User: The target is a HIRAN domain-containing protein from Pseudomonadota, possibly just one domain of it: MNRRSFLSTLTALLGAGGASAATLSLGGQSNTEHRIELLRSPIAGFQYHDGETVWSQLRVADALQLIREADNVHDPRAVRVEWQGHILGYVPRLDNATISYLLDHQQNLQAYITALEESRNPWQRVTFTVHLAT

The starting binder is a nanobody, numbered sequentially along its chain: QVQLQESGGGLVQAGGSLRLSCAASGSIYSILFMGWYRQAPGKQREFVAISSDTYNNAAGSVKGRFTISRDNAKNTVYLQMNSLEPEDTAVYYCNVVDEGKRYWGQGTQVTVSA

Computed backbone of the complex, before any changes:
């Protein structure tokens, strides 16, 4: 949990003790951000979308975009997975309850490719992680 | 700008071991991933291994032989390469992802002789 800086009045006297006020200022960047891993999962439905078209361009550690599809008639918890605007598939139904909830509550989710595999099994093609940044 | 410096490459006989290092410096914001790619002559650059705060993985062709680790205090990633085969001969490139931006090192040559 990050602590907010609180500015206070400065010490009253030089060379004497007793001043209680301190000015605290956080320097230019925060390197204490924590990332909580929420999910490690294959992409569902990879075979039905743009994945083969962009396959040669995908790299491990590439960022993925998680797009909430609340109006999806087949799954009201659907979360679409995109790479640079291309649809790769979905977060699996069994794994999407927490992800959809957090997206609906405007939480900062970060998703990344963690494995790529040539395979005839579409469930083995792309593995990704989702993290909550705090 | 993030700057990457690889070291530890060289010539080794088949069955031998090498340990590669890559130190990141410069204007670092928040490194998400550190890893290794390699490129053999006439081939495209291919994934070798990746490390994050919560996850390490390696390509299937090197899994069990190569181990990735990192020292976050030094912004340094290591690749321990055991049971080396001639097919592992390549230029090995450090790769860092800092706030979604990908950086590459200059590469270090690894040559495995029969």
């Amino acid at each position: 949990m990050n602590r907010r800086s609180f500015l206070s009045t400065l010490t009253a006297l030089l060379g004497a003790g007793g001043a209680s006020a301190a000015t605290l200022s956080l320097g230019g960047q925060s390197n204490t951000e924590h990332r909580i891993e929420l999910l490690r999962s294959p992409i569902a439905g990879f075979q039905y979308h743009d994945g083969e078209t962009v396959w040669s361009q995908l790299r491990v550690a590439d960022a993925l975009q998680l797009i909430r599809e609340a109006d999806n008639v087949h799954d009201p918890r659907a979360v679409r997975v995109e790479w640079q605007g291309h649809i790769l598939g979905y977060v699996p139904r069994l794994d999407n309850a927490t992800i959809s909830y957090l997206l609906d509550h405007q939480q900062n989710l970060q998703a990344y490719i963690t494995a790529l595999e040539e395979s005839r099994n579409p469930w083995q093609r792309v593995t990704f992680t989702v993290h909550l940044a705090t | 700008q993030v700057q990457l410096q690889e070291s530890g490459g060289g010539l080794v006989q088949a069955g031998g071991s090498l340990r590669l290092s890559c130190a990141a410096s410069g204007s670092i914001y928040s490194i998400l991933f550190m890893g290794w790619y390699r490129q053999a002559p006439g081939k495209q650059r291919e994934f070798v291994a990746i490390s994050s705060d919560t996850y390490n993985n390696a390509a299937g062709s090197v899994k069990g032989r190569f181990t990735i680790s990192r020292d976050n205090a030094k912004n340094t990633v290591y690749l321990q390469m055991n049971s080396l085969e001639p097919e592992d001969t390549a230029v090995y490139y450090c790769n860092v992802v800092d706030e979604g931006k990908r950086y590459w090192g200059q590469g270090t040559q690894v040559t495995v002789s029969a």

Where do they meet?

Advisor: The site spans target strand residues R35, I36, E37, R40, Y112, T114, T129 and H131, and loop residues N31, E33, R59, V60, A61 and D62. The binder's CDR1 and CDR2 reach the strands, while its framework and CDR3 meet the loop around target V60. All structures and outcomes here are computed predictions, and real binding may differ.

User: How does the variant with I28T and R102M compare with the starting binder, the running best?

Advisor: It is predicted to fall far short, with no reliable pose. Binder I28 in CDR1 has no stable contact, but R102 in CDR3 lies against target R59, hydrogen-bonds to the V60 backbone and forms a salt bridge with D62. Methionine cannot supply those polar bonds, which is the likelier cause.

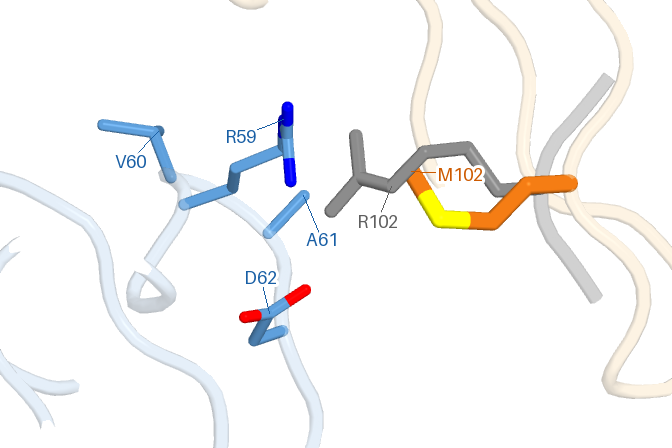
R102M overlaid on the earlier pose near target R59, V60 and D62, with the old side chain gray, the new orange and target residues blue. Only one of the repeated predictions is pictured each time, with dashes for its possible hydrogen bonds; the text counts only contacts that most of the models share.

User: Would I28D with Y55L bind more weakly or more strongly?

Advisor: Probably neither, as they are predicted to be roughly equal. Binder D28 grazes target S30 and N31. In CDR2, Y55 rests on target R40 and T114, whereas the smaller leucine keeps only T114. The pose shifts, and binder Y37 loses its hydrogen bond to the target V60 backbone.

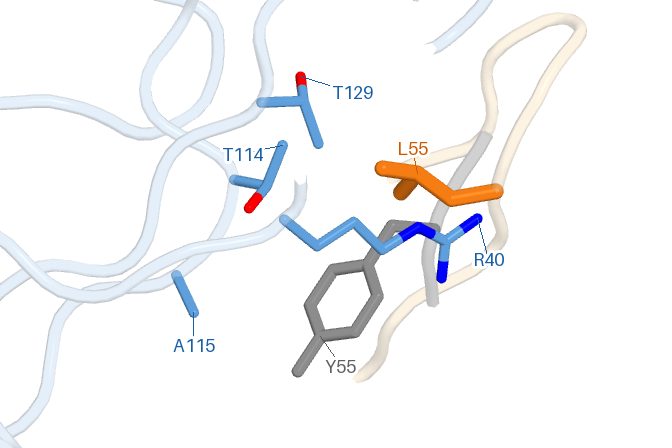
Y55L beside target R40, T114 and T129.

User: Do I28L and V97N damage the interface?

Advisor: Yes, predicted binding suffers badly, and no dependable pose emerges. Binder I28 has no lasting contact and V97 in CDR3 only brushes target A61, so the contacts don't explain this.

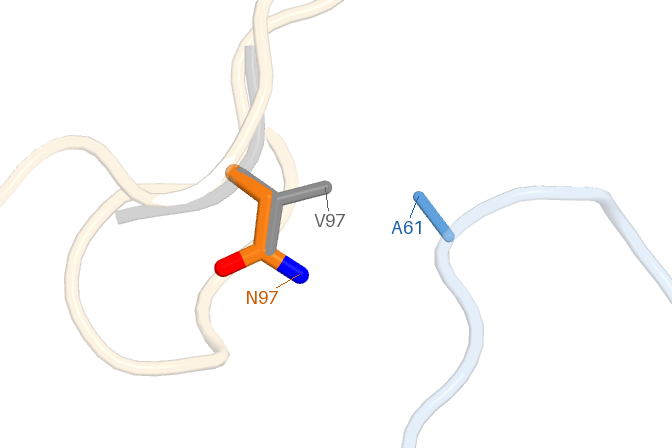
V97N overlaid on the earlier pose near target A61.

User: How does S30G with F33D compare?

Advisor: It falls far short in the prediction, with no clear placement. In CDR1, binder S30 hydrogen-bonds to target R35, and F33 sits against target A61 and Y112. Glycine removes the hydroxyl and aspartate puts a charge on a largely nonpolar patch, so either could be responsible.

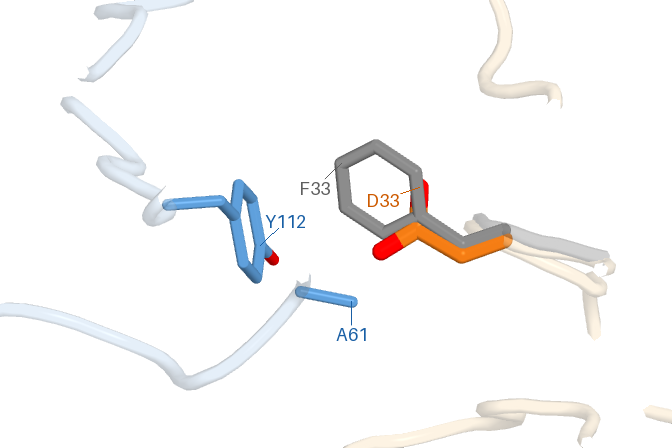
F33D overlaid on the earlier pose near target A61 and Y112.

User: Would I28M with Y29H be weaker or stronger?

Advisor: Roughly equal, by prediction. Neither original CDR1 residue holds a contact. M28 adds none, H29 just skims target E33, and binder R102 comes off target R59. Both replaced positions seem peripheral.

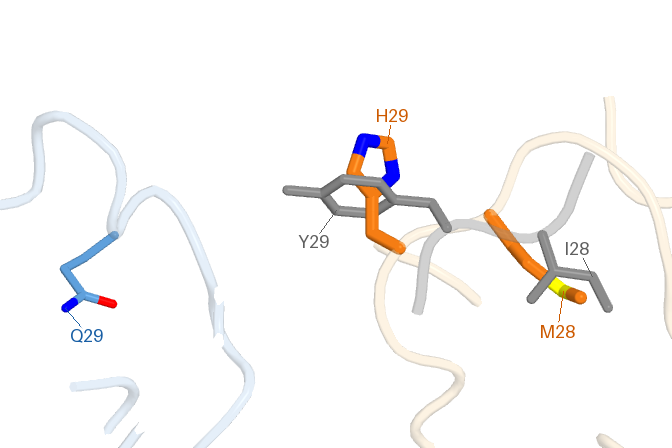
Y29H and I28M near target Q29.

User: Do Y29S and Y55F harm the interface?

Advisor: No, predicted binding holds, although the pose moves. Binder position 29 still has no stable partner. F55 keeps the tyrosine's packing on target R40 and T114 and adds T129, suggesting the hydroxyl is dispensable. The running best is still the starting binder.

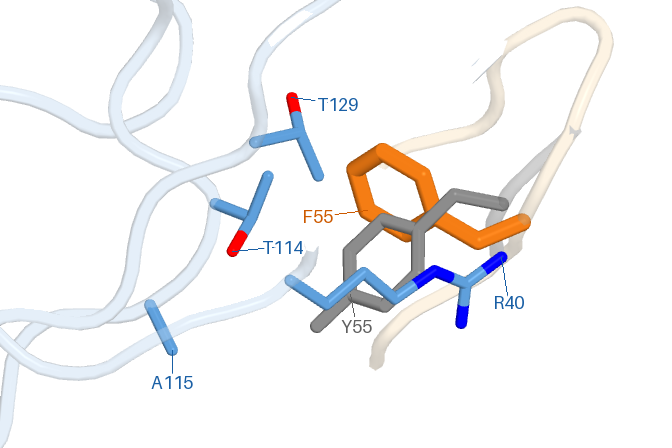
Y55F beside target R40, T114 and T129.

User: Where does L32Q with F33R stand?

Advisor: Far below the running best, with no trustworthy predicted pose. Binder L32 in CDR1 lies against target R35 and Y112, and F33 against A61 and Y112. Making both polar plausibly spoils the hydrophobic cover over that tyrosine.

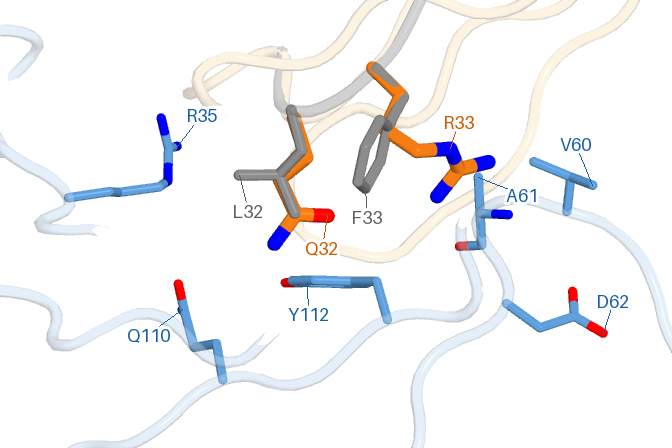
F33R and L32Q overlaid on the earlier pose near target R35, A61 and Y112.

User: Would Y29E with L32G weaken or strengthen binding?

Advisor: It is expected to weaken it greatly, leaving the pose uncertain. Binder position 29 has tolerated other replacements, so suspicion falls on G32, which has no side chain to lay against target R35 and Y112. The new charge at 29 could also contribute.

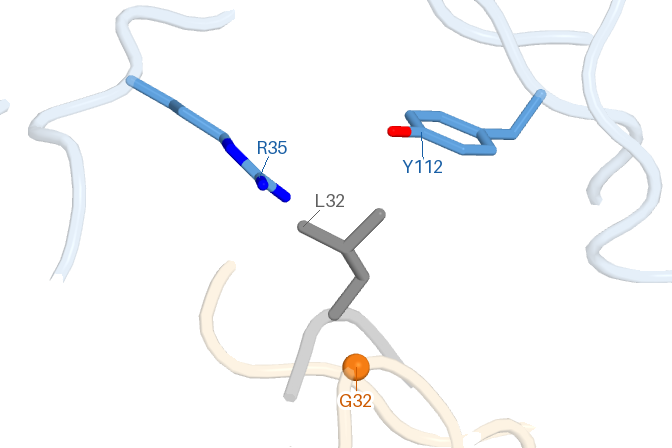
L32G beside target R35 and Y112.

User: Do F33Y and R102K damage the interface?

Advisor: Yes, predicted binding drops steeply and no firm pose remains. Tyrosine adds a hydroxyl where binder F33 meets target A61 and Y112. Lysine keeps the charge of R102, but may not bridge both target D62 and the V60 backbone as arginine's broader tip can. Their effects can't be separated.

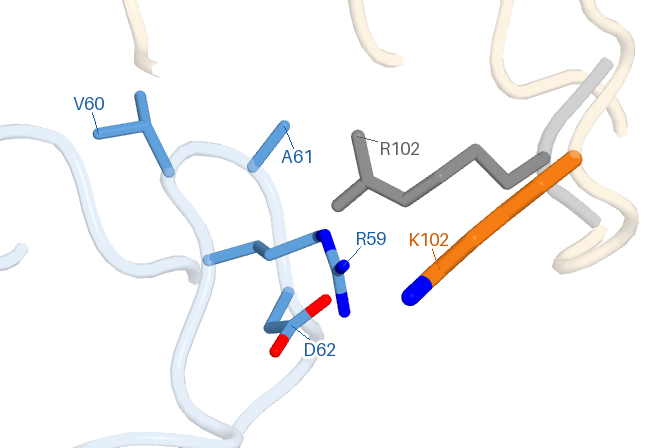
R102K overlaid on the earlier pose near target R59, V60 and D62.

User: How does T54F with Y55H compare?

Advisor: It is predicted to outperform the running best, and replaces it. In CDR2, binder T54 hydrogen-bonds to target E37 and, through backbone, to R40. F54 instead spreads its ring over target R35, I36, E37 and H131. H55 gives up the tyrosine's contact with target T114, but packs against and hydrogen-bonds to E37 and R40. The pair seems to add buried surface while keeping both polar partners satisfied.

Elsewhere, binder L32 reaches target H131, binder N57 bonds to the target T114 backbone, and binder I50 leaves target A61.

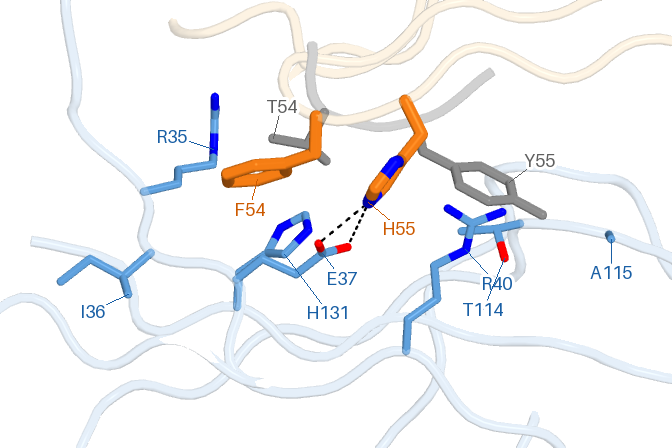
T54F and Y55H among target R35, I36, E37, R40 and H131.

User: On that design, would N57Y with E99G be weaker or stronger?

Advisor: Stronger, according to the prediction, so both carry forward. In CDR2, Y57 trades the asparagine's hydrogen bond for packing on target T114. In CDR3, binder E99 sits near target E33, and glycine, which makes no stable contact, presumably relieves that repulsion. Binder I31 also gains a backbone hydrogen bond to target R35, while V97 eases off target A61. Either replacement could account for the gain.

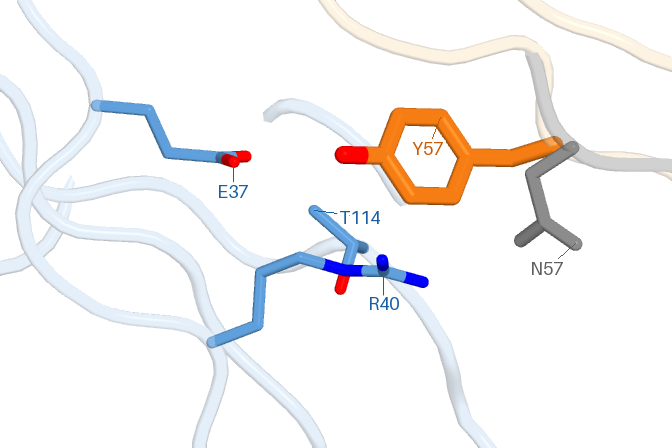
N57Y near target E37, R40 and T114, with the old binder overlaid on the new pose.

User: Do F33Y and V97L hurt the interface?

Advisor: Yes, predicted binding suffers severely, without a credible pose. Binder F33 rests on target A61 and Y112, and V97 lightly touches A61, so added bulk may crowd that spot. Both variants containing F33Y fare badly, but so do both that change V97.

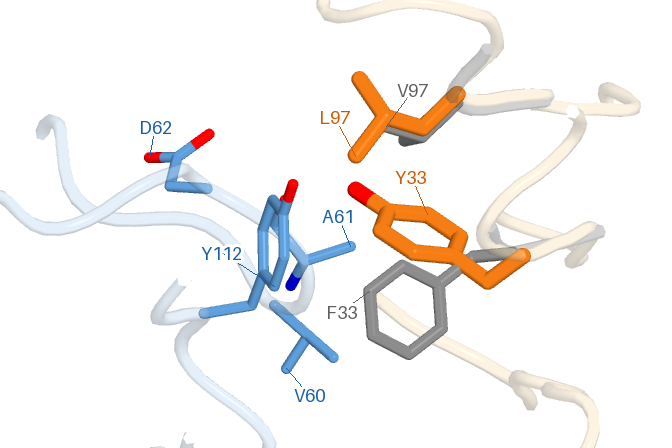
F33Y and V97L overlaid on the earlier pose near target A61 and Y112.

User: How does Y29F with L32I measure up?

Advisor: It beats the running best in the prediction and takes its place. Binder Y29 brushes target T32 and E33, whereas F29 brushes N31. I32 keeps the leucine's packing on target R35 and Y112, and binder S30 gains a hydrogen bond to target E33. A subtle resettling of CDR1 may be what helps.

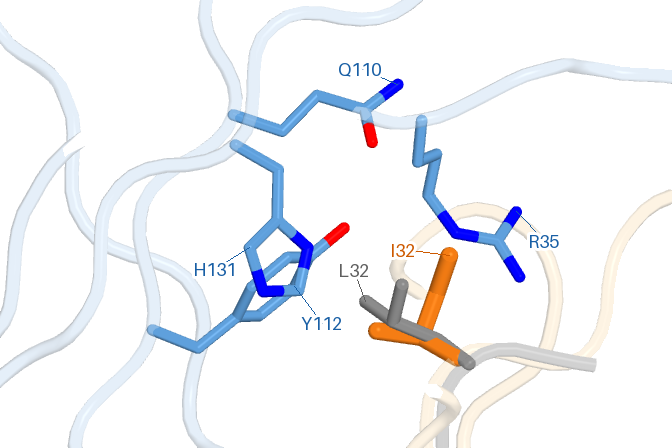
L32I beside target R35, Y112 and H131.

User: Would I32V with A58Y bind more weakly or more strongly?

Advisor: More strongly, as modelled, making this the running best. The smaller binder V32 keeps target Y112 but lets go of R35, and binder R102 loses its packing on target R59. Position 58 in CDR2 has no stable contact as alanine or tyrosine. The contacts leave this gain unexplained.

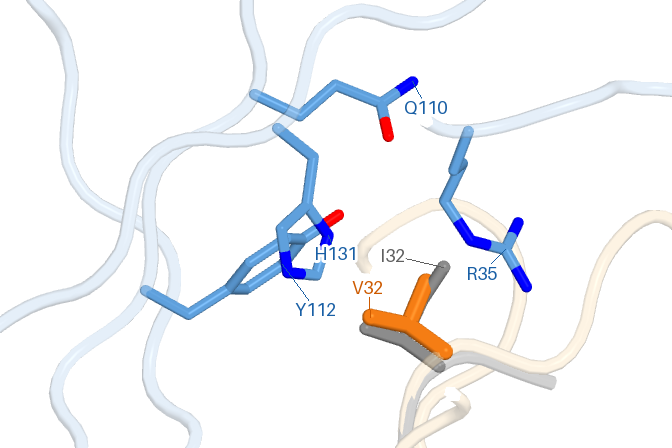
I32V beside target R35, Y112 and H131.

User: Do F54L and H55D damage the interface?

Advisor: Yes, predicted binding is far worse, and the pose shifts. Binder L54 keeps target E37 and H131 but loses R35 and I36. D55 forms a salt bridge with target R40, yet drops the histidine's hydrogen bond and packing with E37, whose charge may repel it. Binder I50 slides from target V60 to A61, and binder S30 stops packing on target E33. The salt bridge apparently cannot offset these losses.

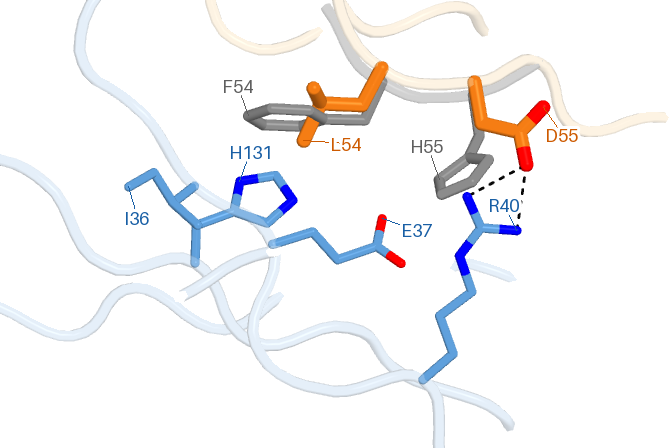
F54L and H55D near target I36, E37, R40 and H131, with the old binder overlaid on the new pose.

User: Which design is best overall?

Advisor: The one carrying Y29F, L32V, T54F, Y55H, N57Y, A58Y and E99G is predicted to bind far better than the start, with a confidently modelled interface: QVQLQESGGGLVQAGGSLRLSCAASGSIFSIVFMGWYRQAPGKQREFVAISSDFHNYYAGSVKGRFTISRDNAKNTVYLQMNSLEPEDTAVYYCNVVDGGKRYWGQGTQVTVSA

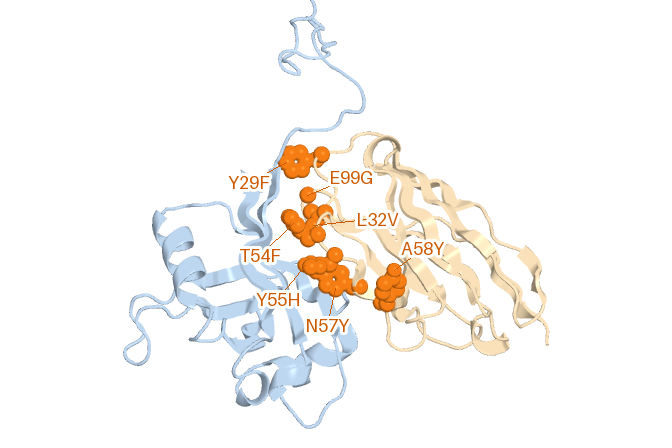
The final complex, target pale blue and binder pale orange, with side chains that differ from the start as orange spheres.

User: What does this target want from a binder?

Advisor: The predictions favor a hydrophobic center with polar bonds around it, though paired replacements leave individual credit uncertain. Target Y112 and A61 suit an aliphatic residue at binder 32 and phenylalanine at 33. Target V60 takes packing from binder F47 and I50 and backbone hydrogen bonds from Y37 and R102, the arginine also pairing with target D62.

Along the strands, the predictions favor a broad ring at binder 54 over target R35 to E37 and H131, a histidine at 55 bonding to target E37 and R40, and a tyrosine at 57 on target T114. Binder S30, the I31 backbone and D53 give target R35 its polar partners.

They disfavor variants that put glycine or a polar residue at binder 32, replace F33, V97 or R102, or pair leucine at 54 with aspartate at 55. Acidic side chains facing target E33 or E37 also look best avoided.